Substitutions in a nanobody designed against a YtkA-like domain

The target is the YtkA-like domain-containing protein of Paenibacillus ginsengarvi.

Target sequence: MYAVSIESPEQIKIKEVFSMTATLLNSSSNRVAIRHASKLFKFIIKDSKGKRVNVIAMADVGKVGPFGTNETLTEQYEYKLESPGQYEVSAIAVFQIGDGEHQENYELETNKLVIEVMR

Starting nanobody, numbered sequentially along the chain: QVQLVESGGGLVRTGGSLRLSCAASGSFSRFASRKWYRQAPGLQREWIATILIGGNVNYASSVEGRFTGSRENEETVYLYLNNLEPEDTAVYYCEVRVVVDNQSYWGQGTQVTVSS

The two are predicted to dock like this:
């Protein structure tokens, strides 16, 4: 079983660089091999109308590594918002577990959080 | 289940400093974050800081430069309150988000009172 979560500031000012962190947890009893692209998470920022405002460029260079029981993998993402208002943030982890005929594909979306951007 | 206990509050004069602690116990795997909030009488709860699993700390602009959050270990975080002003008087709360279930848990709070 694998779990994902995102955390962010609750309030920021316009044009202020802020940081979000997404976490993937191996809550299974097994140590496994994990594979993913150059980034594990696709961070998603939507404005109050539901329009995605950020673009993520991701190199298609795969990474492979061990992923032990109770181990976490984290990624941080910095951004800057130019307009005030409420924004919804989340992230999607895209990865594969195992090898060959036992390979399993995962696409897990984190919780959603709201950031209030103030003038 | 997670239990949180805040401590370190008290009465302090303007310009003084305090260290708040948040200690977690109970059945948990990993926290995604530990957050500090405060609530003054008659006001809405105000987010102050988020201590992230990766070590970074995000601050509300109202306290940036004066307050410092830190993580000691998985169970314990601190909030250092410096250059305190009467407007910082509030009950300070700790909250955690548990990764495996995405649920938040809250402590009962610790009172900080800043006198003129």
């Amino acid at each position: 079983m694998y779990a994902v979560s995102i955390e962010s500031p609750e309030q920021i000012k316009i044009k202020e660089v802020f940081s979000m962190t997404a976490t993937l947890l191996n809550s299974s009893s097994n140590r496994v091999a994990i594979r993913h692209a150059s980034k594990l998470f696709k961070f998603i920022i939507k404005d109050s109308k539901g329009k995605r405002v950020n673009v993520i460029a991701m190199a298609d260079v795969g990474k492979v590594g061990p992923f032990g029981t109770n181990e976490t993998l984290t990624e941080q993402y910095e951004y800057k918002l130019e307009s005030p208002g409420q924004y919804e943030v989340s992230a999607i982890a895209v990865f594969q577990i195992g090898d060959g005929e036992h390979q399993e594909n995962y696409e897990l979306e984190t919780n959603k959080l709201v950031i209030e951007v103030m003038r | 289940q997670v239990q949180l206990v805040e401590s370190g509050g008290g009465l302090v004069r303007t310009g003084g400093s305090l260290r708040l602690s948040c200690a977690a116990s109970g059945s948990f795997s990993r926290f995604a974050s530990r957050k500090w909030y405060r609530q003054a009488p008659g006001l809405q709860r105000e987010w102050i800081a988020t201590i992230l699993i990766g070590g970074n700390v995000n601050y509300a602009s109202s306290v940036e430069g004066r307050f410092t959050g830190s993580r000691e270990n998985e169970e314990t975080v601190y909030l250092y309150l410096n250059n305190l002003e009467p407007e910082d008087t509030a009950v300070y709360y700790c909250e955690v988000r548990v990764v495996v279930d995405n649920q938040s848990y809250w402590g009962q709070g610790t009172q900080v009172t800043v006198s003129s």

All structures and binding outcomes here come from computation, not experiment.

1. When S33D is modeled in CDR1, the complex is destabilized. Neither the starting design nor the mutant docks convincingly, so contacts cannot explain the effect of the added negative charge. The starting design remains the incumbent.

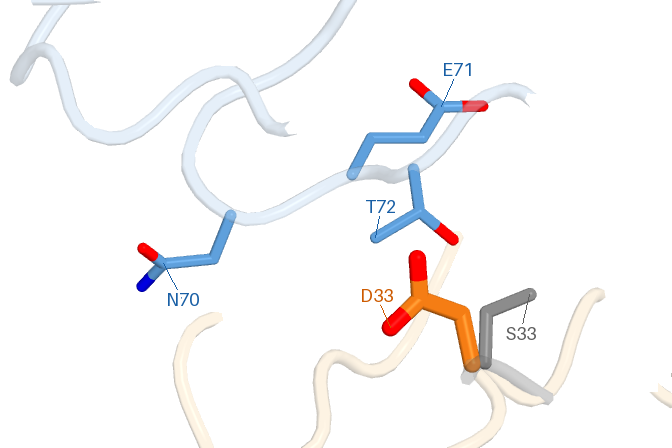
S33D near target N70, E71 and T72, with the old binder laid onto the new pose (old side chain gray, new orange, target residues blue). Here and below, any dashes link polar atoms that lie close in one sampled model; the text goes by what most predictions agree on, which may be fewer bonds.

2. K35G/I53V, applied to the incumbent, yields a looser predicted binder. The pair removes a positive charge from CDR1 and shortens a CDR2 side chain. Placement is again uncertain, leaving no reliable contacts to compare, and neither substitution is kept.

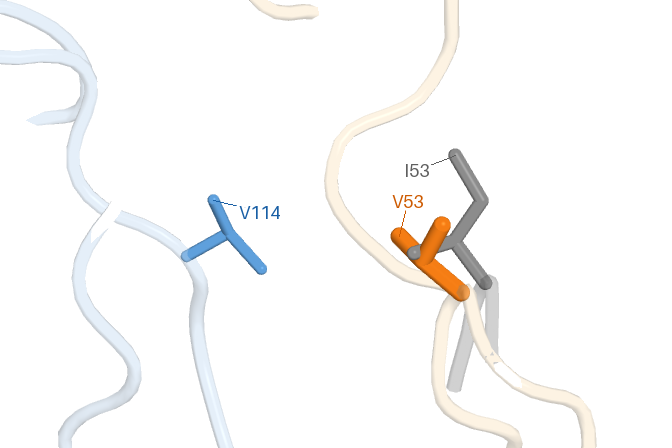
I53V near target V114, with the old binder laid onto the new pose.

3. The binder with L52H/V99I should bind far more avidly than the incumbent. A well-defined pose appears. In CDR2, H52 rests against target E7, S8 and T21 and hydrogen-bonds to T21, which a leucine side chain cannot do. In CDR3, I99 covers target A3, S5, T23 and L25, small or nonpolar strand residues that plausibly suit a branched hydrocarbon. The credit cannot be divided, and both substitutions carry forward.

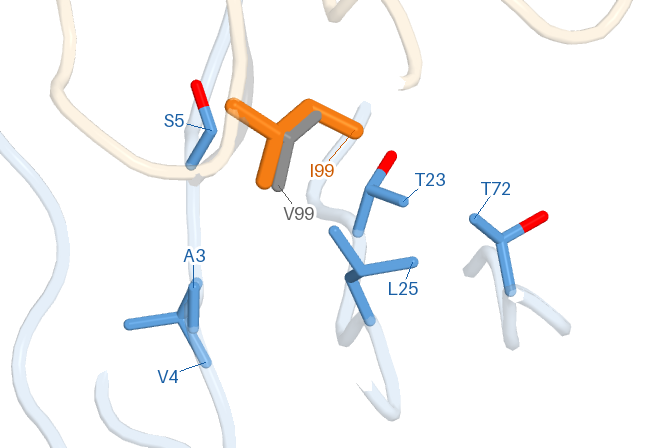
V99I with target A3, V4, S5, T23, L25 and T72.

4. A32M/N102D: a much worse predicted binder. In the incumbent, A32 of CDR1 touches target E7 and N102 of CDR3 touches target N111, whereas the mutant has no dependable pose. Added bulk, added charge or both may be responsible. The incumbent stands.

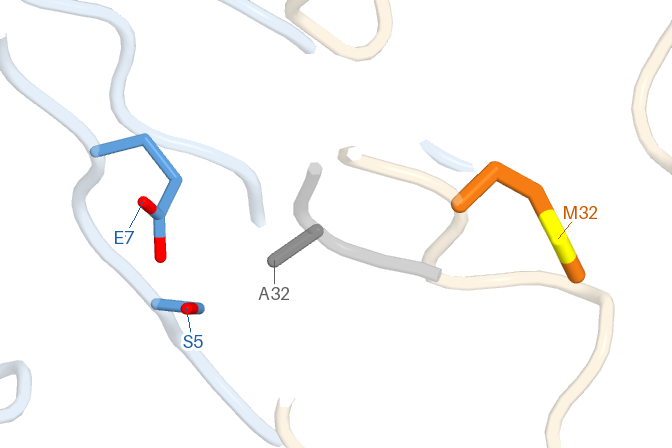
A32M near target S5 and E7, with the mutant laid onto the earlier pose.

5. Modeling S33V/I99V greatly destabilizes the complex. Valine lacks the hydroxyl of S33, a residue that hydrogen-bonds to target E7, and offers less surface than I99 to target A3, S5, T23 and L25. Docking becomes uncertain, possibly through either change, and the pair is discarded.

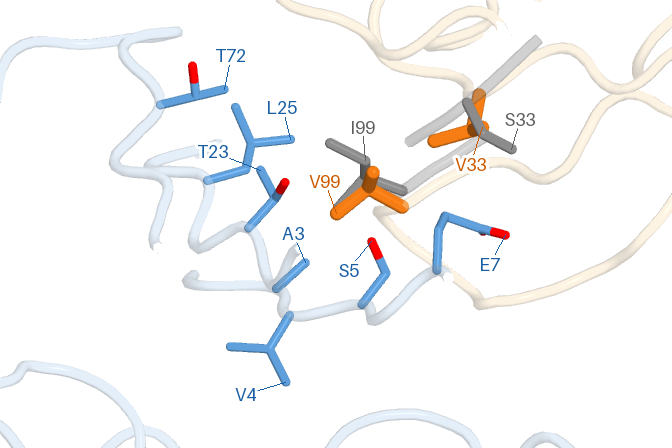
I99V and S33V with target A3, V4, S5, E7, T23, L25 and T72.

6. N102L, introduced alone, yields a far looser predicted binder. The asparagine lies against target N111, and with leucine the binder no longer settles into a clear pose. The neutral amide may suit this polar neighbor or support the CDR3 loop, although the contact hardly accounts for so large an effect. N102 stays.

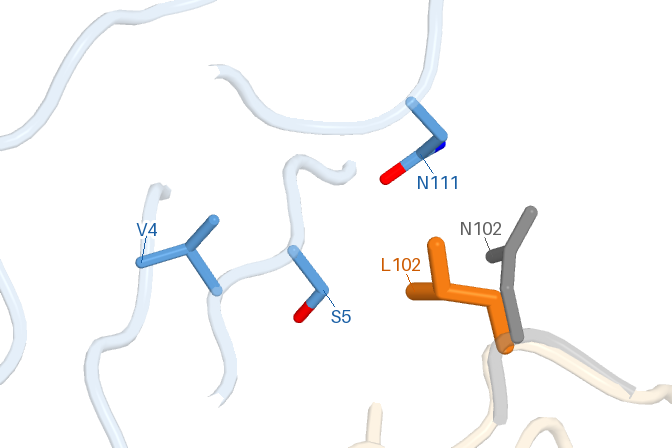
N102L with target V4, S5 and N111.

7. The A32P/N56T mutant should bind far less avidly than the incumbent. Previously, A32 meets target E7 and N56 of CDR2 hydrogen-bonds to target Q76. The binder now adopts another pose, in which P32 grazes target Q96 and N105 and T56 has no persistent partner. Proline may distort CDR1, but its effect is not isolated. Neither change is kept.

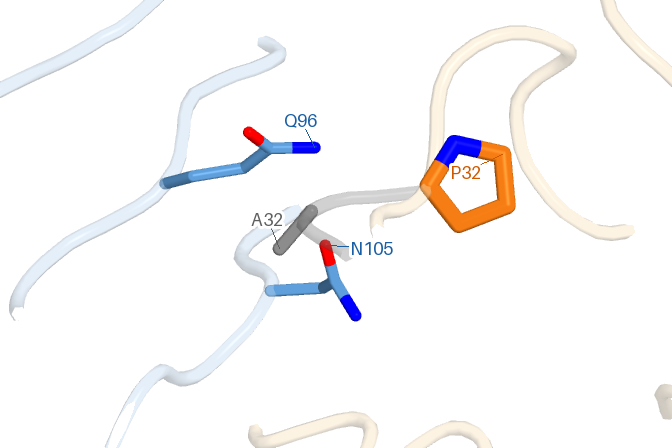
A32P near target Q96 and N105, with the old binder laid onto the new pose.

8. A32G: a worse binder in the prediction. Without the methyl group, contact with target E7 becomes faint. Binder R30 gains a hydrogen bond to target T72 and binder V100 reaches target L25, but binder Y37, W47 and H52 lose their packing against target E10, P9 and E7, respectively. Alanine is retained, and its small side chain may help seat the wider interface.

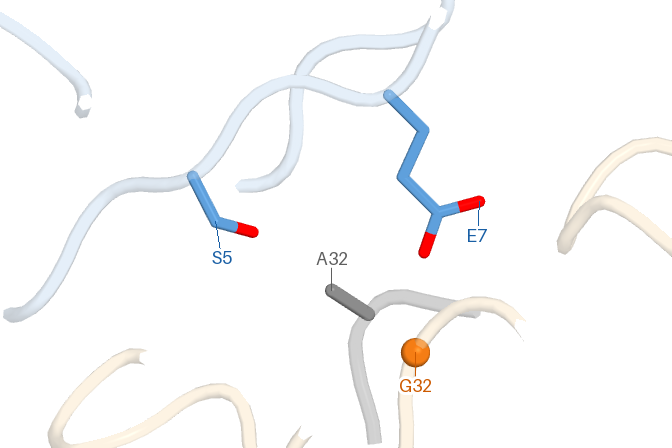
A32G with target S5 and E7.

9. When I53K is modeled in CDR2, the complex is essentially unaffected. Isoleucine only brushes target T21, T23, T72 and T74, while the longer lysine lies against T23 and T72. Binder H52 gives up target E7 but gains packing and a hydrogen bond to the backbone at target S19. These changes may offset each other, and I53 stays.

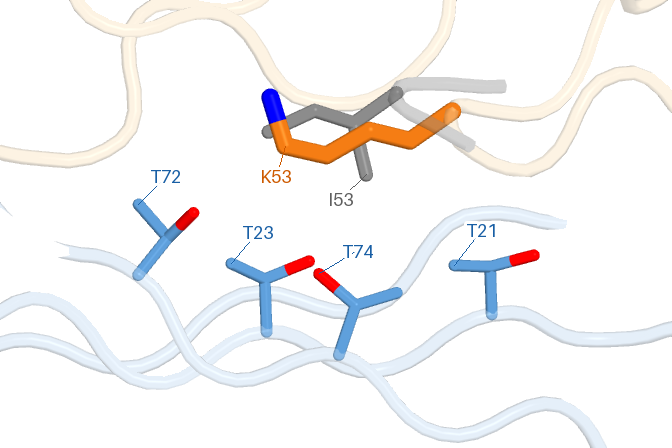
I53K with target T21, T23, T72 and T74.

10. S33G, applied to the incumbent, yields a far tighter predicted binder. Serine both touches and hydrogen-bonds to target E7, and glycine keeps a hydrogen bond through its backbone. Binder H52 also shifts from target S8 to S19. Removing the side chain may let the main chain approach E7 more comfortably. This mutant becomes the incumbent.

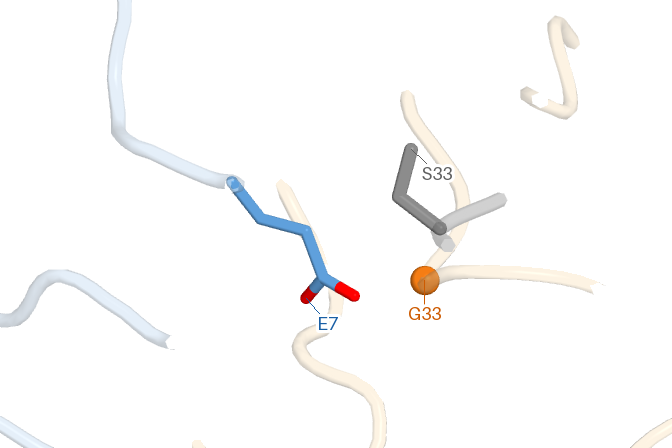
S33G with target E7.

11. The binder with H52Y should bind much less avidly. Histidine contacts target E7, S19, M20 and T21 and hydrogen-bonds to T21. Tyrosine contacts E7, S8 and T21 and bonds to the S19 backbone instead. Binder T50 loses its packing and hydrogen bond at target S8, and binder N56 loses a hydrogen bond to target S19. The larger ring probably displaces its CDR2 neighbors, and H52 stays.

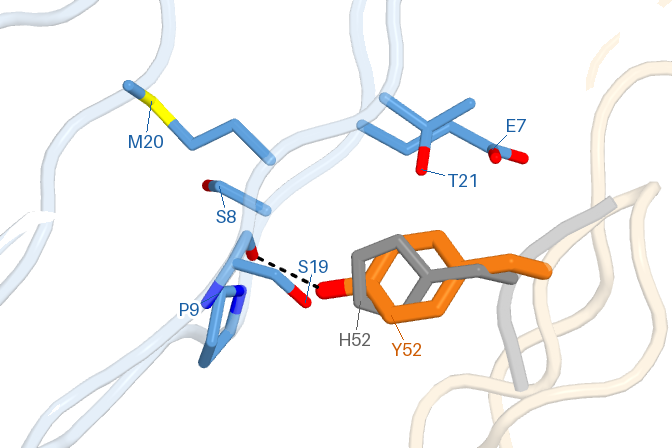
H52Y with target E7, S8, P9, S19, M20 and T21.

12. R30S: a much worse predicted binder. This CDR1 arginine lies along target L25 and N70 and hydrogen-bonds to the N70 backbone, whereas serine just skims L25. Binder I99 gains target V4, and binder H52 loses target S19. Arginine's reach and polar tip appear useful here, and it is retained.

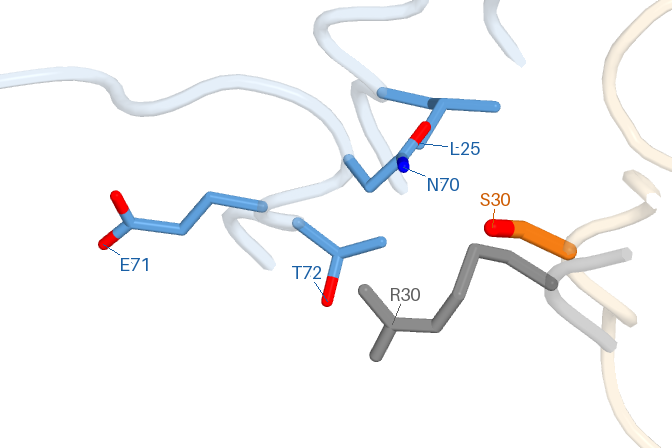
R30S with target L25, N70, E71 and T72.

13. With G33P modeled, the complex is strongly destabilized. Glycine's backbone hydrogen-bonds to target E7, but the mutant cannot be placed reliably. Proline has no backbone NH and restricts the loop, either of which could disrupt this close approach. The incumbent stands.

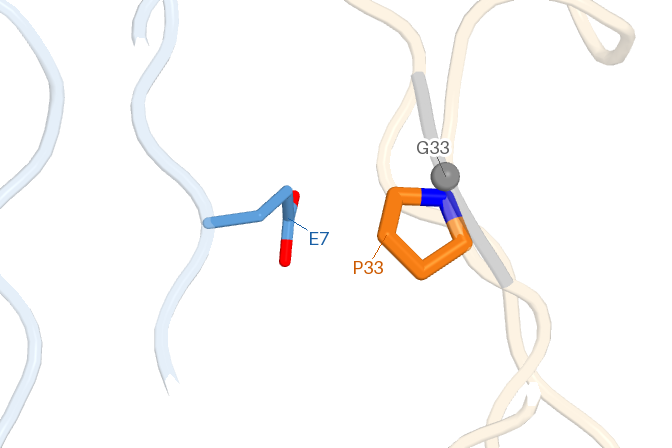
G33P with target E7.

14. G33N/N58D, made together, yields a far looser predicted binder. The incumbent has the G33 backbone bond to target E7 and N58 of CDR2 against target P9, while the mutant lacks a credible pose. Crowding at binder position 33 is plausible, as is repulsion between the new aspartate and the target's acidic residues. Both are discarded.

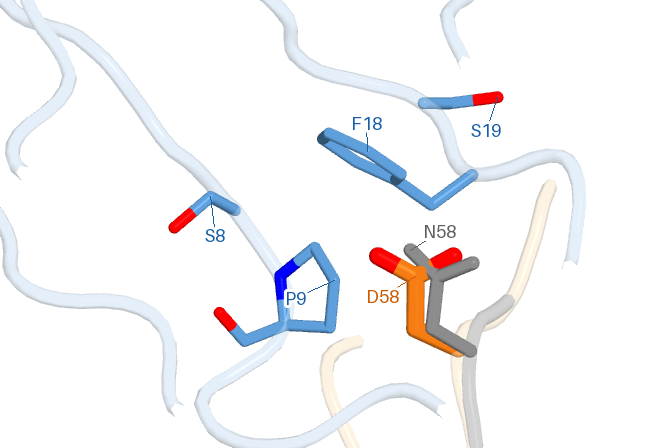
N58D near target S8, P9, F18 and S19, with the mutant laid onto the earlier pose.

15. The R97G mutant should bind far less avidly than the incumbent. This CDR3 arginine makes only glancing contact with target S5, I6, N111 and L113. The mutant docks differently, with the G97 backbone hydrogen-bonded to target N105. Such light contacts do not explain the loss, which may reflect loop shape or charge. R97 stays.

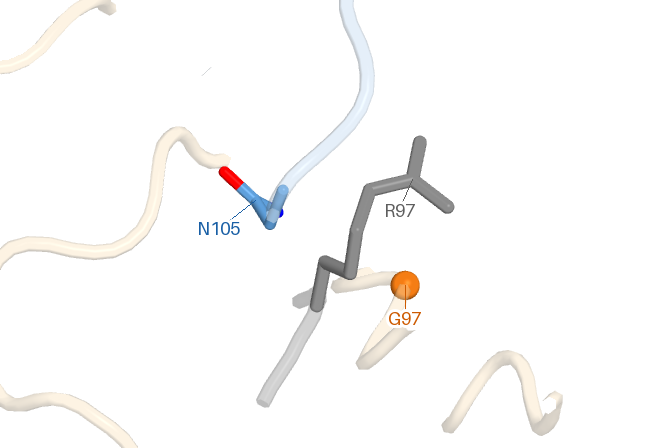
R97G near target N105, with the old binder laid onto the new pose.

16. R30I/H52F: a much worse binder by prediction. Neither new side chain can make the hydrogen bonds of R30 to the target N70 backbone or of H52 to target T21, and no clear pose remains. This agrees with the single substitutions at both positions, though it does not apportion the loss. The incumbent stands.

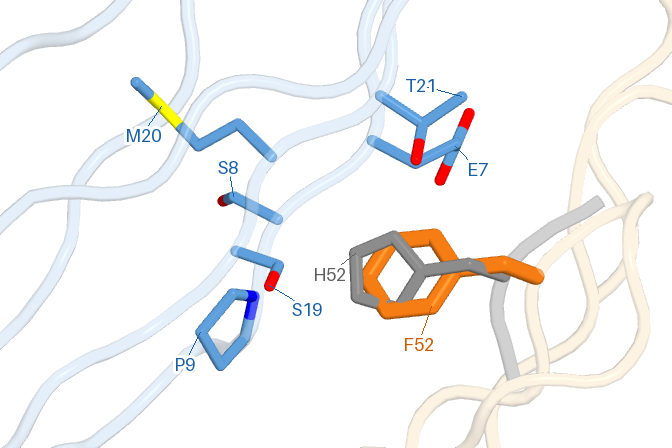
H52F with target E7, S8, P9, S19, M20 and T21.

17. When N56I is modeled, the complex is stabilized. Asparagine's hydrogen bond to target S19 gives way to isoleucine packing against target S19 and Q76, and binder H52 loses its S19 contact. Covering these strand residues may be worth more than the polar bond. The shorter threonine at this position came with A32P, so it offers no clean comparison. N56I is carried forward.

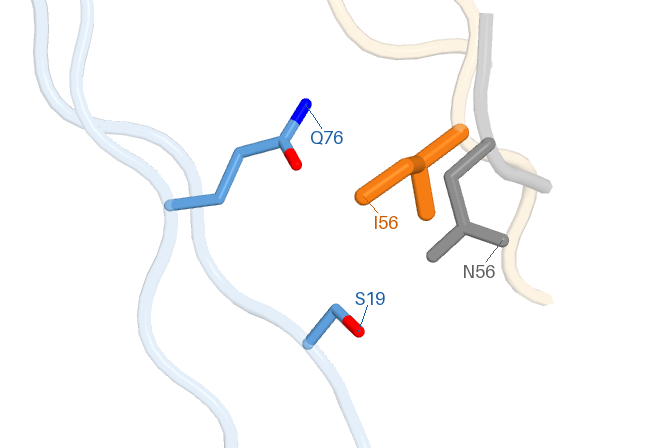
N56I with target S19 and Q76.

The best design overall is S33G/L52H/N56I/V99I, which has a confidently modeled interface and is predicted to bind far better than the starting nanobody.

Final sequence: QVQLVESGGGLVRTGGSLRLSCAASGSFSRFAGRKWYRQAPGLQREWIATIHIGGIVNYASSVEGRFTGSRENEETVYLYLNNLEPEDTAVYYCEVRVIVDNQSYWGQGTQVTVSS

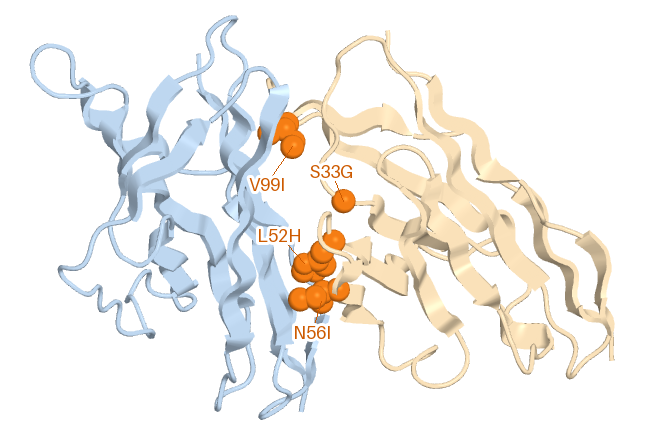
The final complex, with the target pale blue, the binder pale orange and side chains that differ from the start as orange spheres.

Against this target, the predictions favor a close backbone approach to E7 with well-fitted side chains around it. Binder G33 and I53 both hydrogen-bond to target E7 through their main chains, and glycine is the preferred residue at position 33. Histidine at binder 52 supplies a compact ring and a hydrogen bond to target T21. Isoleucine suits binder 56, over target S19 and Q76, and binder 99, over target A3, V4, S5, T23 and L25, although V99I is never tested alone.

The target loop from S8 to E10 is met by polar and aromatic binder residues. T50 hydrogen-bonds to the backbone of target S8, W47 and N58 cover target P9, and target E10 takes a salt bridge from K35 and a hydrogen bond from Y37. Binder E64 sits near the like-charged target E16, a possible liability that remains untested.

The predictions also favor keeping binder R30, A32, R97 and N102, even though none is among the main final contacts. They disfavor proline at binder 33, a larger aromatic at 52, serine at 30, glycine at 32 or 97, and leucine at 102. Every mutant that adds an aspartate also fares worse, though none isolates charge as the cause.